# A nanobody against an LpdD-like protein

The target is an LpdD-like chaperone-like domain-containing protein from Erysipelotrichales. The site combines the last helix of the sequence shown, the end of another helix, and nearby loops and strands.

Target sequence: MNDTERRCYMRKIHVKRRMQYMGDDIVILLTGGVSHIGTHVTAIPYEKDGSWHVTLQTWNMISHRDDILAIPYARELALLTHHSVVCVCGVHLDDITREEIEYISAWCEKDRKHMREEYQNERAL

Starting nanobody: EVQLVESGGGLVQPGGSLRLSCAASGYTVSDLEVGWYRQAPGKGREFVAAIISGGITNYADSVKGRFTISRDNSKNTVYLQMNSLRAEDTAVYYCAASPIGRRHYDYWGQGTQVTVSS

All structures and effects here are computed, and none has been checked by experiment. Numbering is sequential along each chain, not by an antibody scheme.

At the start, binder E33 in CDR1 forms a salt bridge with target R123, which also meets several CDR3 residues. CDR2 reaches target W52 and L80, while the framework lies against target Q120, N121 and A124.

## CDR2 and CDR3

What does Y to W at position 105 do? It is predicted to destabilize the complex greatly. Binder Y105 rests against target R123, and their backbones share a hydrogen bond. With tryptophan the nanobody cannot be placed reliably, perhaps because the larger ring does not fit.

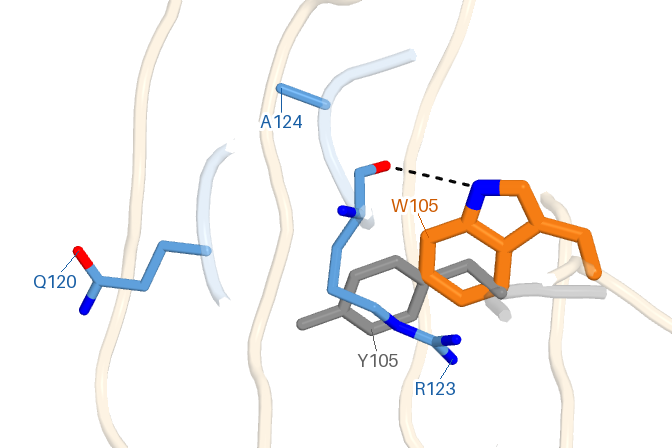
Y to W at position 105, with the old side chain gray, the new one orange, and target Q120, R123 and A124 blue. These views use one predicted model apiece and draw its polar contacts as dashes; some don't hold up in repeat predictions, and the text doesn't count them.

How does S to F at position 53 fare alongside H to I at position 104? This variant is expected to be a much weaker binder. Binder S53 hydrogen-bonds to target W52, and binder H104 to the backbone of target E122. Neither new side chain can make such a bond, so either mutation could be responsible.

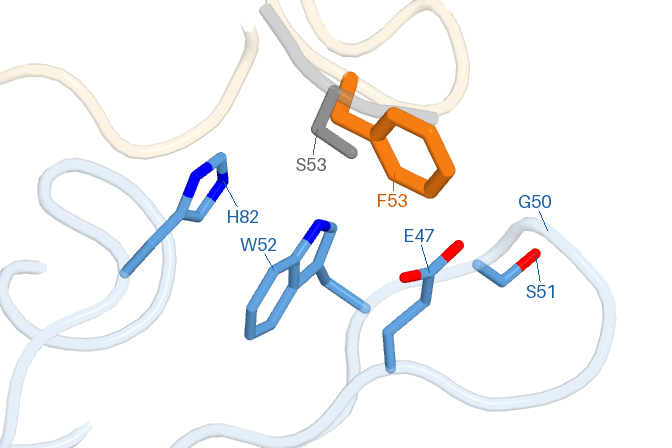
S to F at position 53, near target G50, W52 and H82.

What about G to D at position 101? The mutation is computed to be highly unfavorable. The glycine backbone hydrogen-bonds to target H83, whereas the variant has no dependable binding mode. A charged side chain may be hard to accommodate in this part of CDR3.

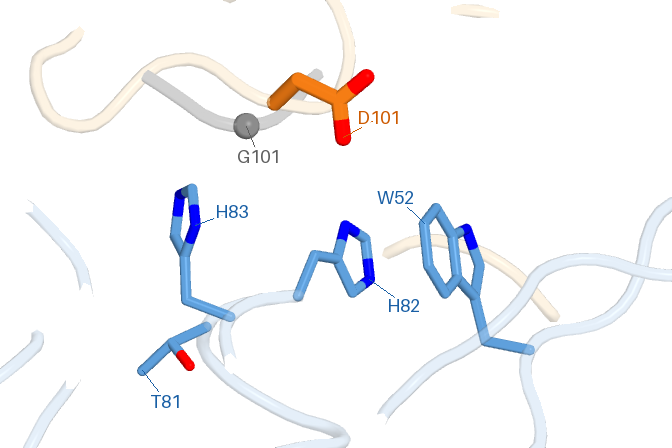
G to D at position 101, with target W52, T81, H82 and H83.

What follows from I to L at position 52 with S to P at position 98? A large destabilization is predicted. Binder I52 sits against target L80, and binder S98 hydrogen-bonds to target R123. The new contacts are uncertain, but leucine changes the hydrophobic shape, while proline removes a hydroxyl and restricts the backbone.

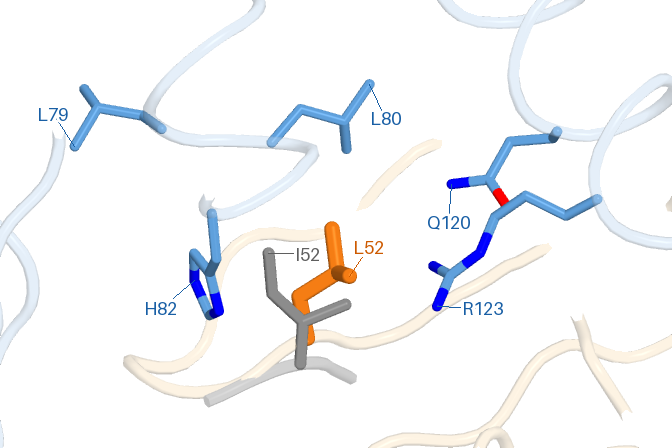
I to L at position 52, near target L79, L80 and H82.

How does G to H at position 101 compare with the current lead? It is expected to give a weaker binder. In place of glycine's bond to target H83, histidine touches target T81, Y119 and R123 and hydrogen-bonds to Y119. Despite other new contacts, binder E33 and S53 lose their hydrogen bonds, binder I52 leaves target L80, and binder D61 approaches the like-charged target E117. These costs seem to outweigh the gains.

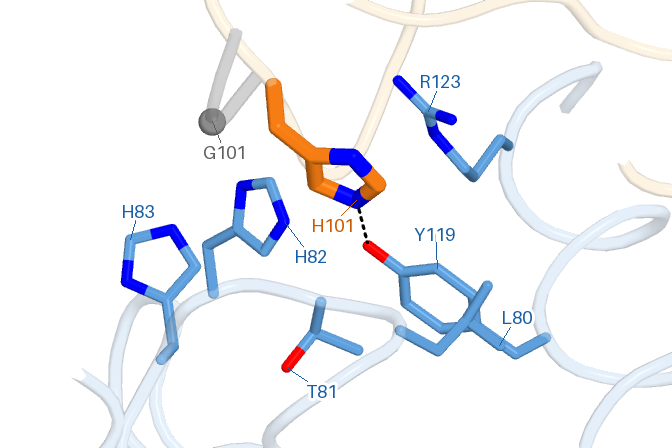
G to H at position 101, among target T81, H83, Y119 and R123.

What happens with N to E at position 58 and Y to V at position 105? Together they are predicted to stabilize the complex, and this variant becomes the current lead. Binder position 58 trades a hydrogen bond to target Q120 for a salt bridge with target R116 and contact with target L80. The smaller valine keeps tyrosine's backbone bond and packing with target R123.

Nearby, binder R103 gains a backbone hydrogen bond to target R123, while binder H104 loses its bond to target E122. The new charge pair is a plausible source of the benefit, but this step does not separate the mutations.

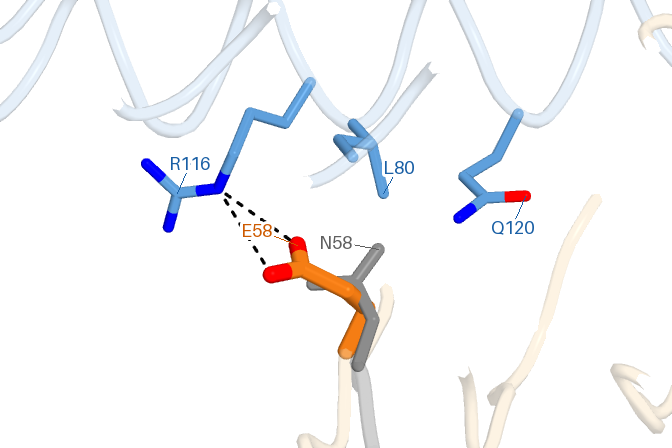
N to E at position 58, with target L80, R116 and Q120.

## CDR1 and the bases of the neighboring loops

What is the effect of V to N at position 34? It is computed to be favorable and joins the current lead. Neither residue makes a lasting contact with the target, although binder H104 regains its bond to the target E122 backbone. An indirect effect on loop positioning is possible, but direct contacts do not explain the result.

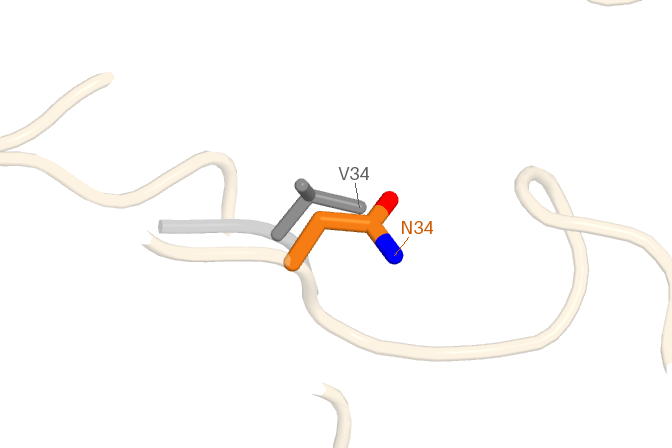
V to N at position 34, with no target residue close enough to draw.

How does S to K at position 98 turn out? A much weaker binder is expected. In the current lead, serine only grazes target R123, and with lysine no clear docking emerges. A long, positive side chain may crowd or repel that arginine.

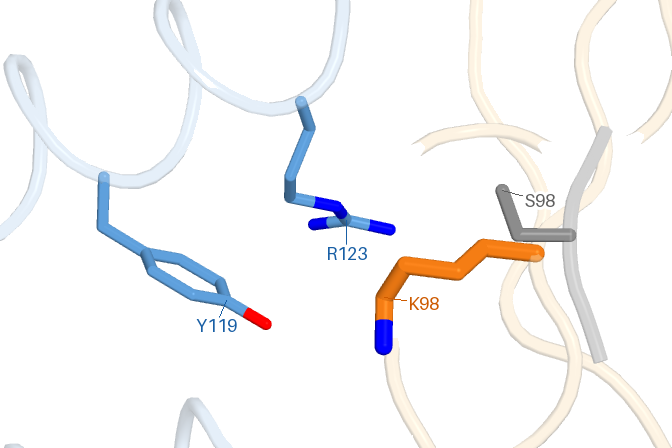
S to K at position 98, near target Y119 and R123.

And I to S at position 52? This is predicted to destabilize the complex severely. Isoleucine leans on target L80, whereas serine finds no steady partner. Binder S53 also loses its bond to target W52, and binder D61 nears target E117, another acid. The hydrophobic contact probably helps hold CDR2 in place.

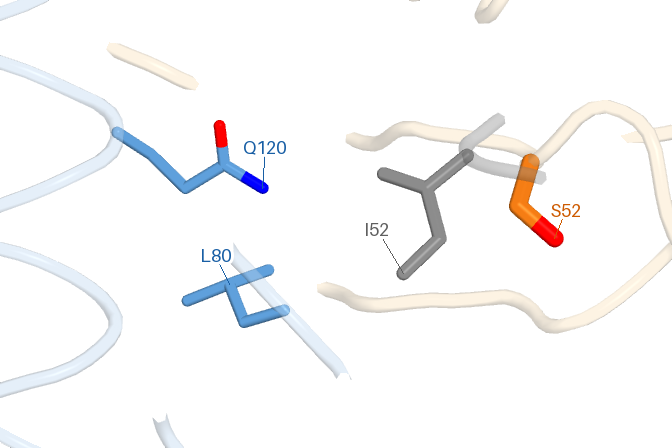
I to S at position 52, with target L80 and Q120.

## The loops around target R123, H82 and W52

What comes of R to Q at position 103 with V to T at position 105? The pair is computed to be very unfavorable. Binder R103 lies against target Y21, and both original residues bond to target R123 through their backbones. The variant's placement is unresolved; losing arginine's reach and charge, or making position 105 polar, could each matter.

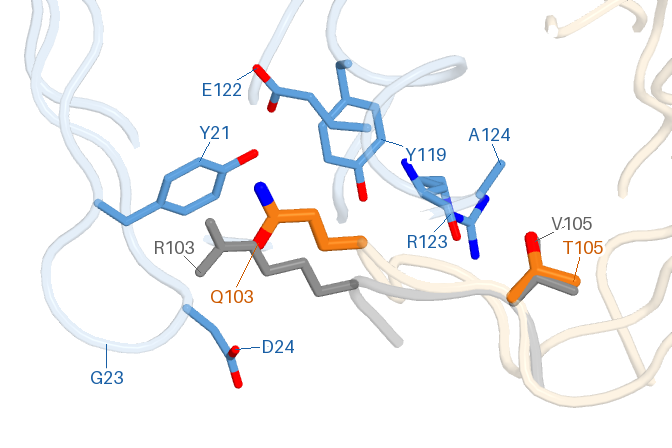
R to Q at position 103 and V to T at position 105, overlaid on the earlier pose near target Y21 and R123.

What does V to P at position 105 do alone? It is expected to make a far weaker binder. Valine pairs its backbone with that of target R123. Proline has no amide hydrogen and limits backbone shape, which may break that pairing and explain why no reliable complex emerges.

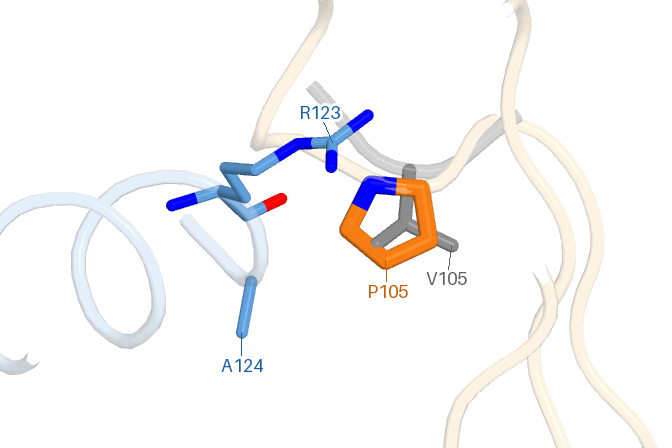
V to P at position 105, overlaid on the earlier pose beside target R123 and A124.

How do E to Q at position 33 and S to L at position 53 fare? They are predicted to destabilize the complex sharply. Binder E33 bonds to target H82 and R123, and binder S53 to target W52. The new geometry is uncertain, but glutamine cannot form a salt bridge and leucine lacks serine's hydroxyl.

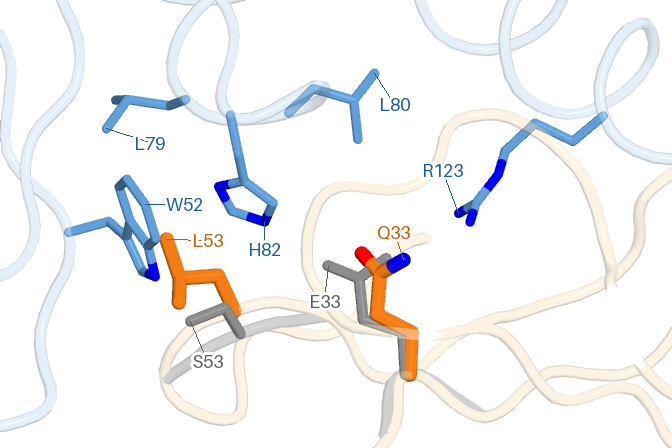
E to Q at position 33 and S to L at position 53, overlaid on the earlier pose with target W52, H82 and R123.

What about I to Y at position 52 plus R to W at position 102? The step is computed to be strongly unfavorable. Binder I52 meets target L80, and the backbone of binder R102 bonds to target R123. Either aromatic ring might be too bulky, though the variant gives no trustworthy contacts to examine.

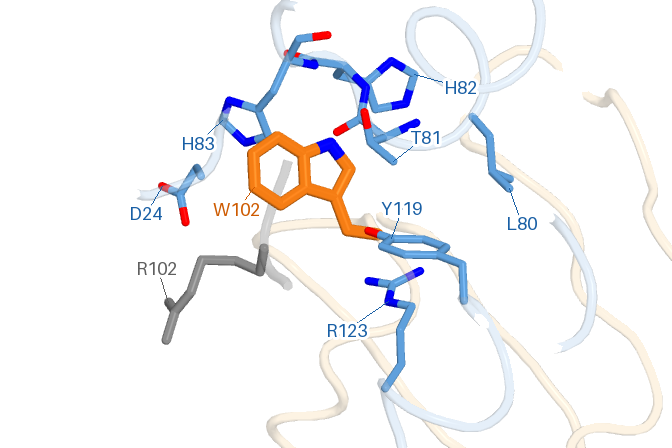
R to W at position 102, overlaid on the earlier pose near target H82, Y119 and R123.

Where does G to I at position 54 with V to E at position 105 lead? A much weaker binder is expected. Binder G54 just brushes target G50, while binder V105 rests against target R123. Glutamate might seem a natural partner for arginine, yet no clear binding mode results. Added bulk at 54 or lost nonpolar contact at 105 could be the cause.

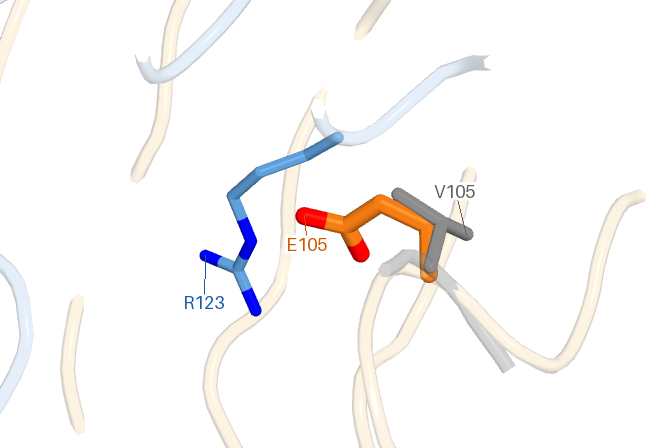
V to E at position 105, overlaid on the earlier pose beside target R123.

What happens with I to M at position 100 and R to P at position 103? Major destabilization is predicted. The original residues lie against target H82 and Y21, respectively, and their replacements cannot be located with confidence. Methionine is more flexible than isoleucine, and proline may distort CDR3.

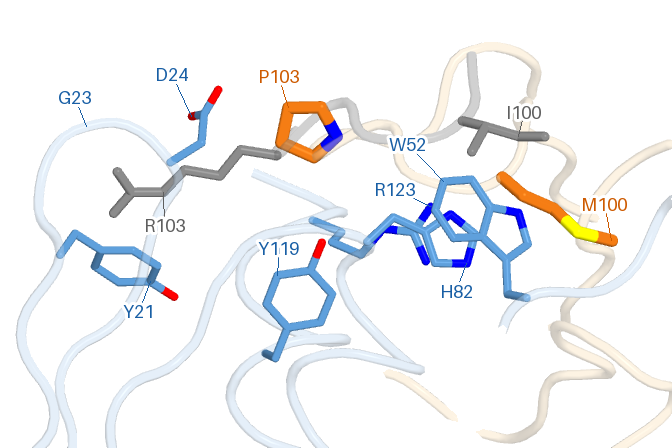
I to M at position 100 and R to P at position 103, with target Y21, H82 and R123.

How about R to Y at position 102 with R to D at position 103? This combination is computed to be highly unfavorable. Both binder arginines make backbone hydrogen bonds to target R123, and the variant has no settled placement. Their side chains may support the loop's shape, or aspartate may be repelled by nearby target D24.

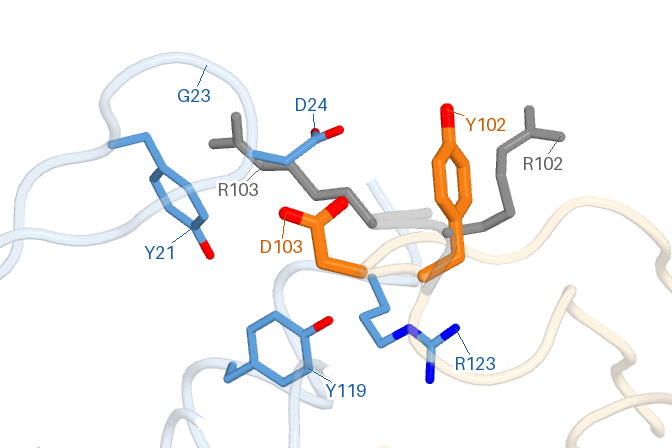
R to Y at position 102 and R to D at position 103, overlaid on the earlier pose near target Y21, D24 and R123.

What do E to D at position 33 and A to P at position 50 bring? The variant is expected to bind far more weakly. The shorter aspartate keeps the salt bridge to target R123 but loses the bond to target H82, and proline gives up alanine's faint contact with target Q120. The nanobody shifts, losing packing against target N121 and L80 and its bond to target W52. Either mutation could drive that movement.

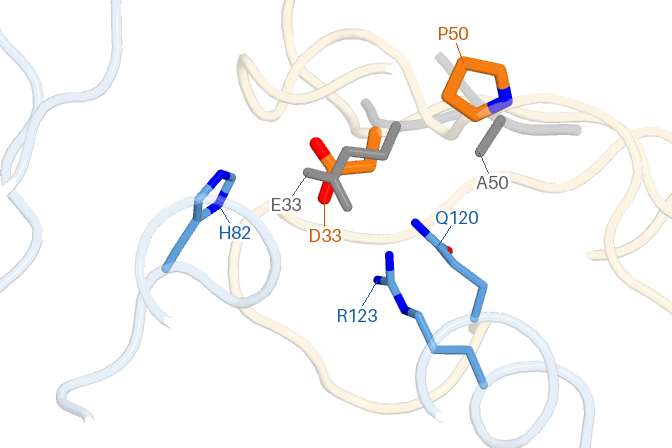
E to D at position 33 and A to P at position 50, with target H82, Q120 and R123.

What does G to N at position 101 change? It is predicted to destabilize the complex. The backbone bond to target H83 survives, so the contacts do not explain the loss. Since aspartate and histidine also fare worse than glycine, the loop may need glycine's small size or flexibility.

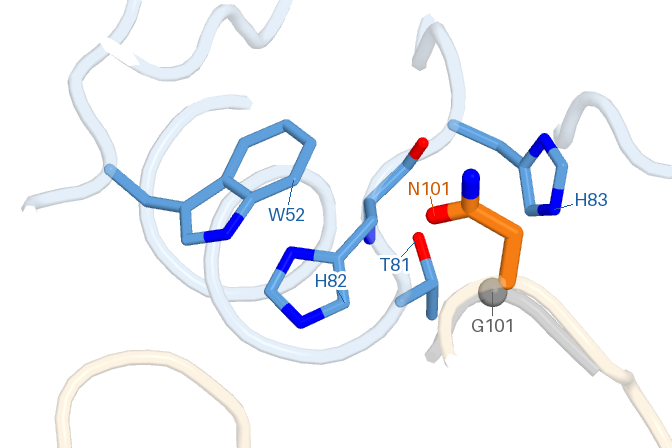
G to N at position 101, with target W52, T81, H82 and H83.

## The whole interface

The best design carries V to N at position 34, N to E at position 58 and Y to V at position 105. It is expected to be a much stronger binder than the start, with moderate confidence in its modelled interface.

Final nanobody: EVQLVESGGGLVQPGGSLRLSCAASGYTVSDLENGWYRQAPGKGREFVAAIISGGITEYADSVKGRFTISRDNSKNTVYLQMNSLRAEDTAVYYCAASPIGRRHVDYWGQGTQVTVSS

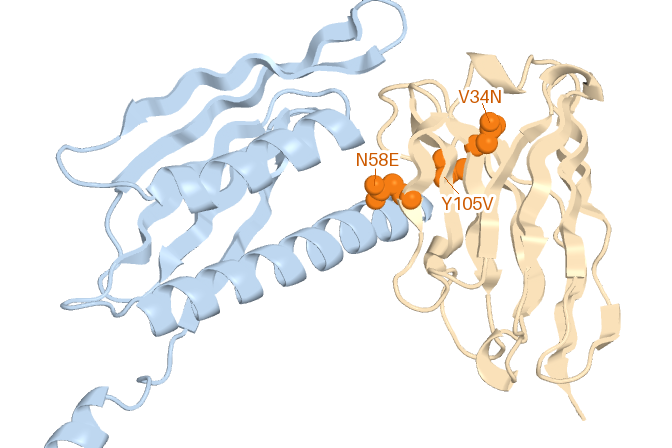
The final complex, with the target pale blue, the binder pale orange, and side chains that differ from the start as orange spheres.

The predictions favor a binder that surrounds target R123, with glutamate at position 33 and backbone hydrogen bonds from positions 102, 103 and 105. Around this center they favor isoleucine at 52 against target L80, a small hydroxyl side chain at 53 for target W52, isoleucine at 100 against target H82, glycine at 101 and arginine at 103 against target Y21. The aromatic framework residues Y37, F47 and W108, never varied here, cover the target's last helix.

Glutamate at binder position 58, facing target R116, and compact valine at 105 are favored as a pair, and asparagine at 34 appears to help indirectly. The predictions argue against tryptophan or proline at 105, lysine at 98, serine at 52 and replacing glycine at 101. The other unfavorable mutations come only in pairs, so their individual costs remain uncertain.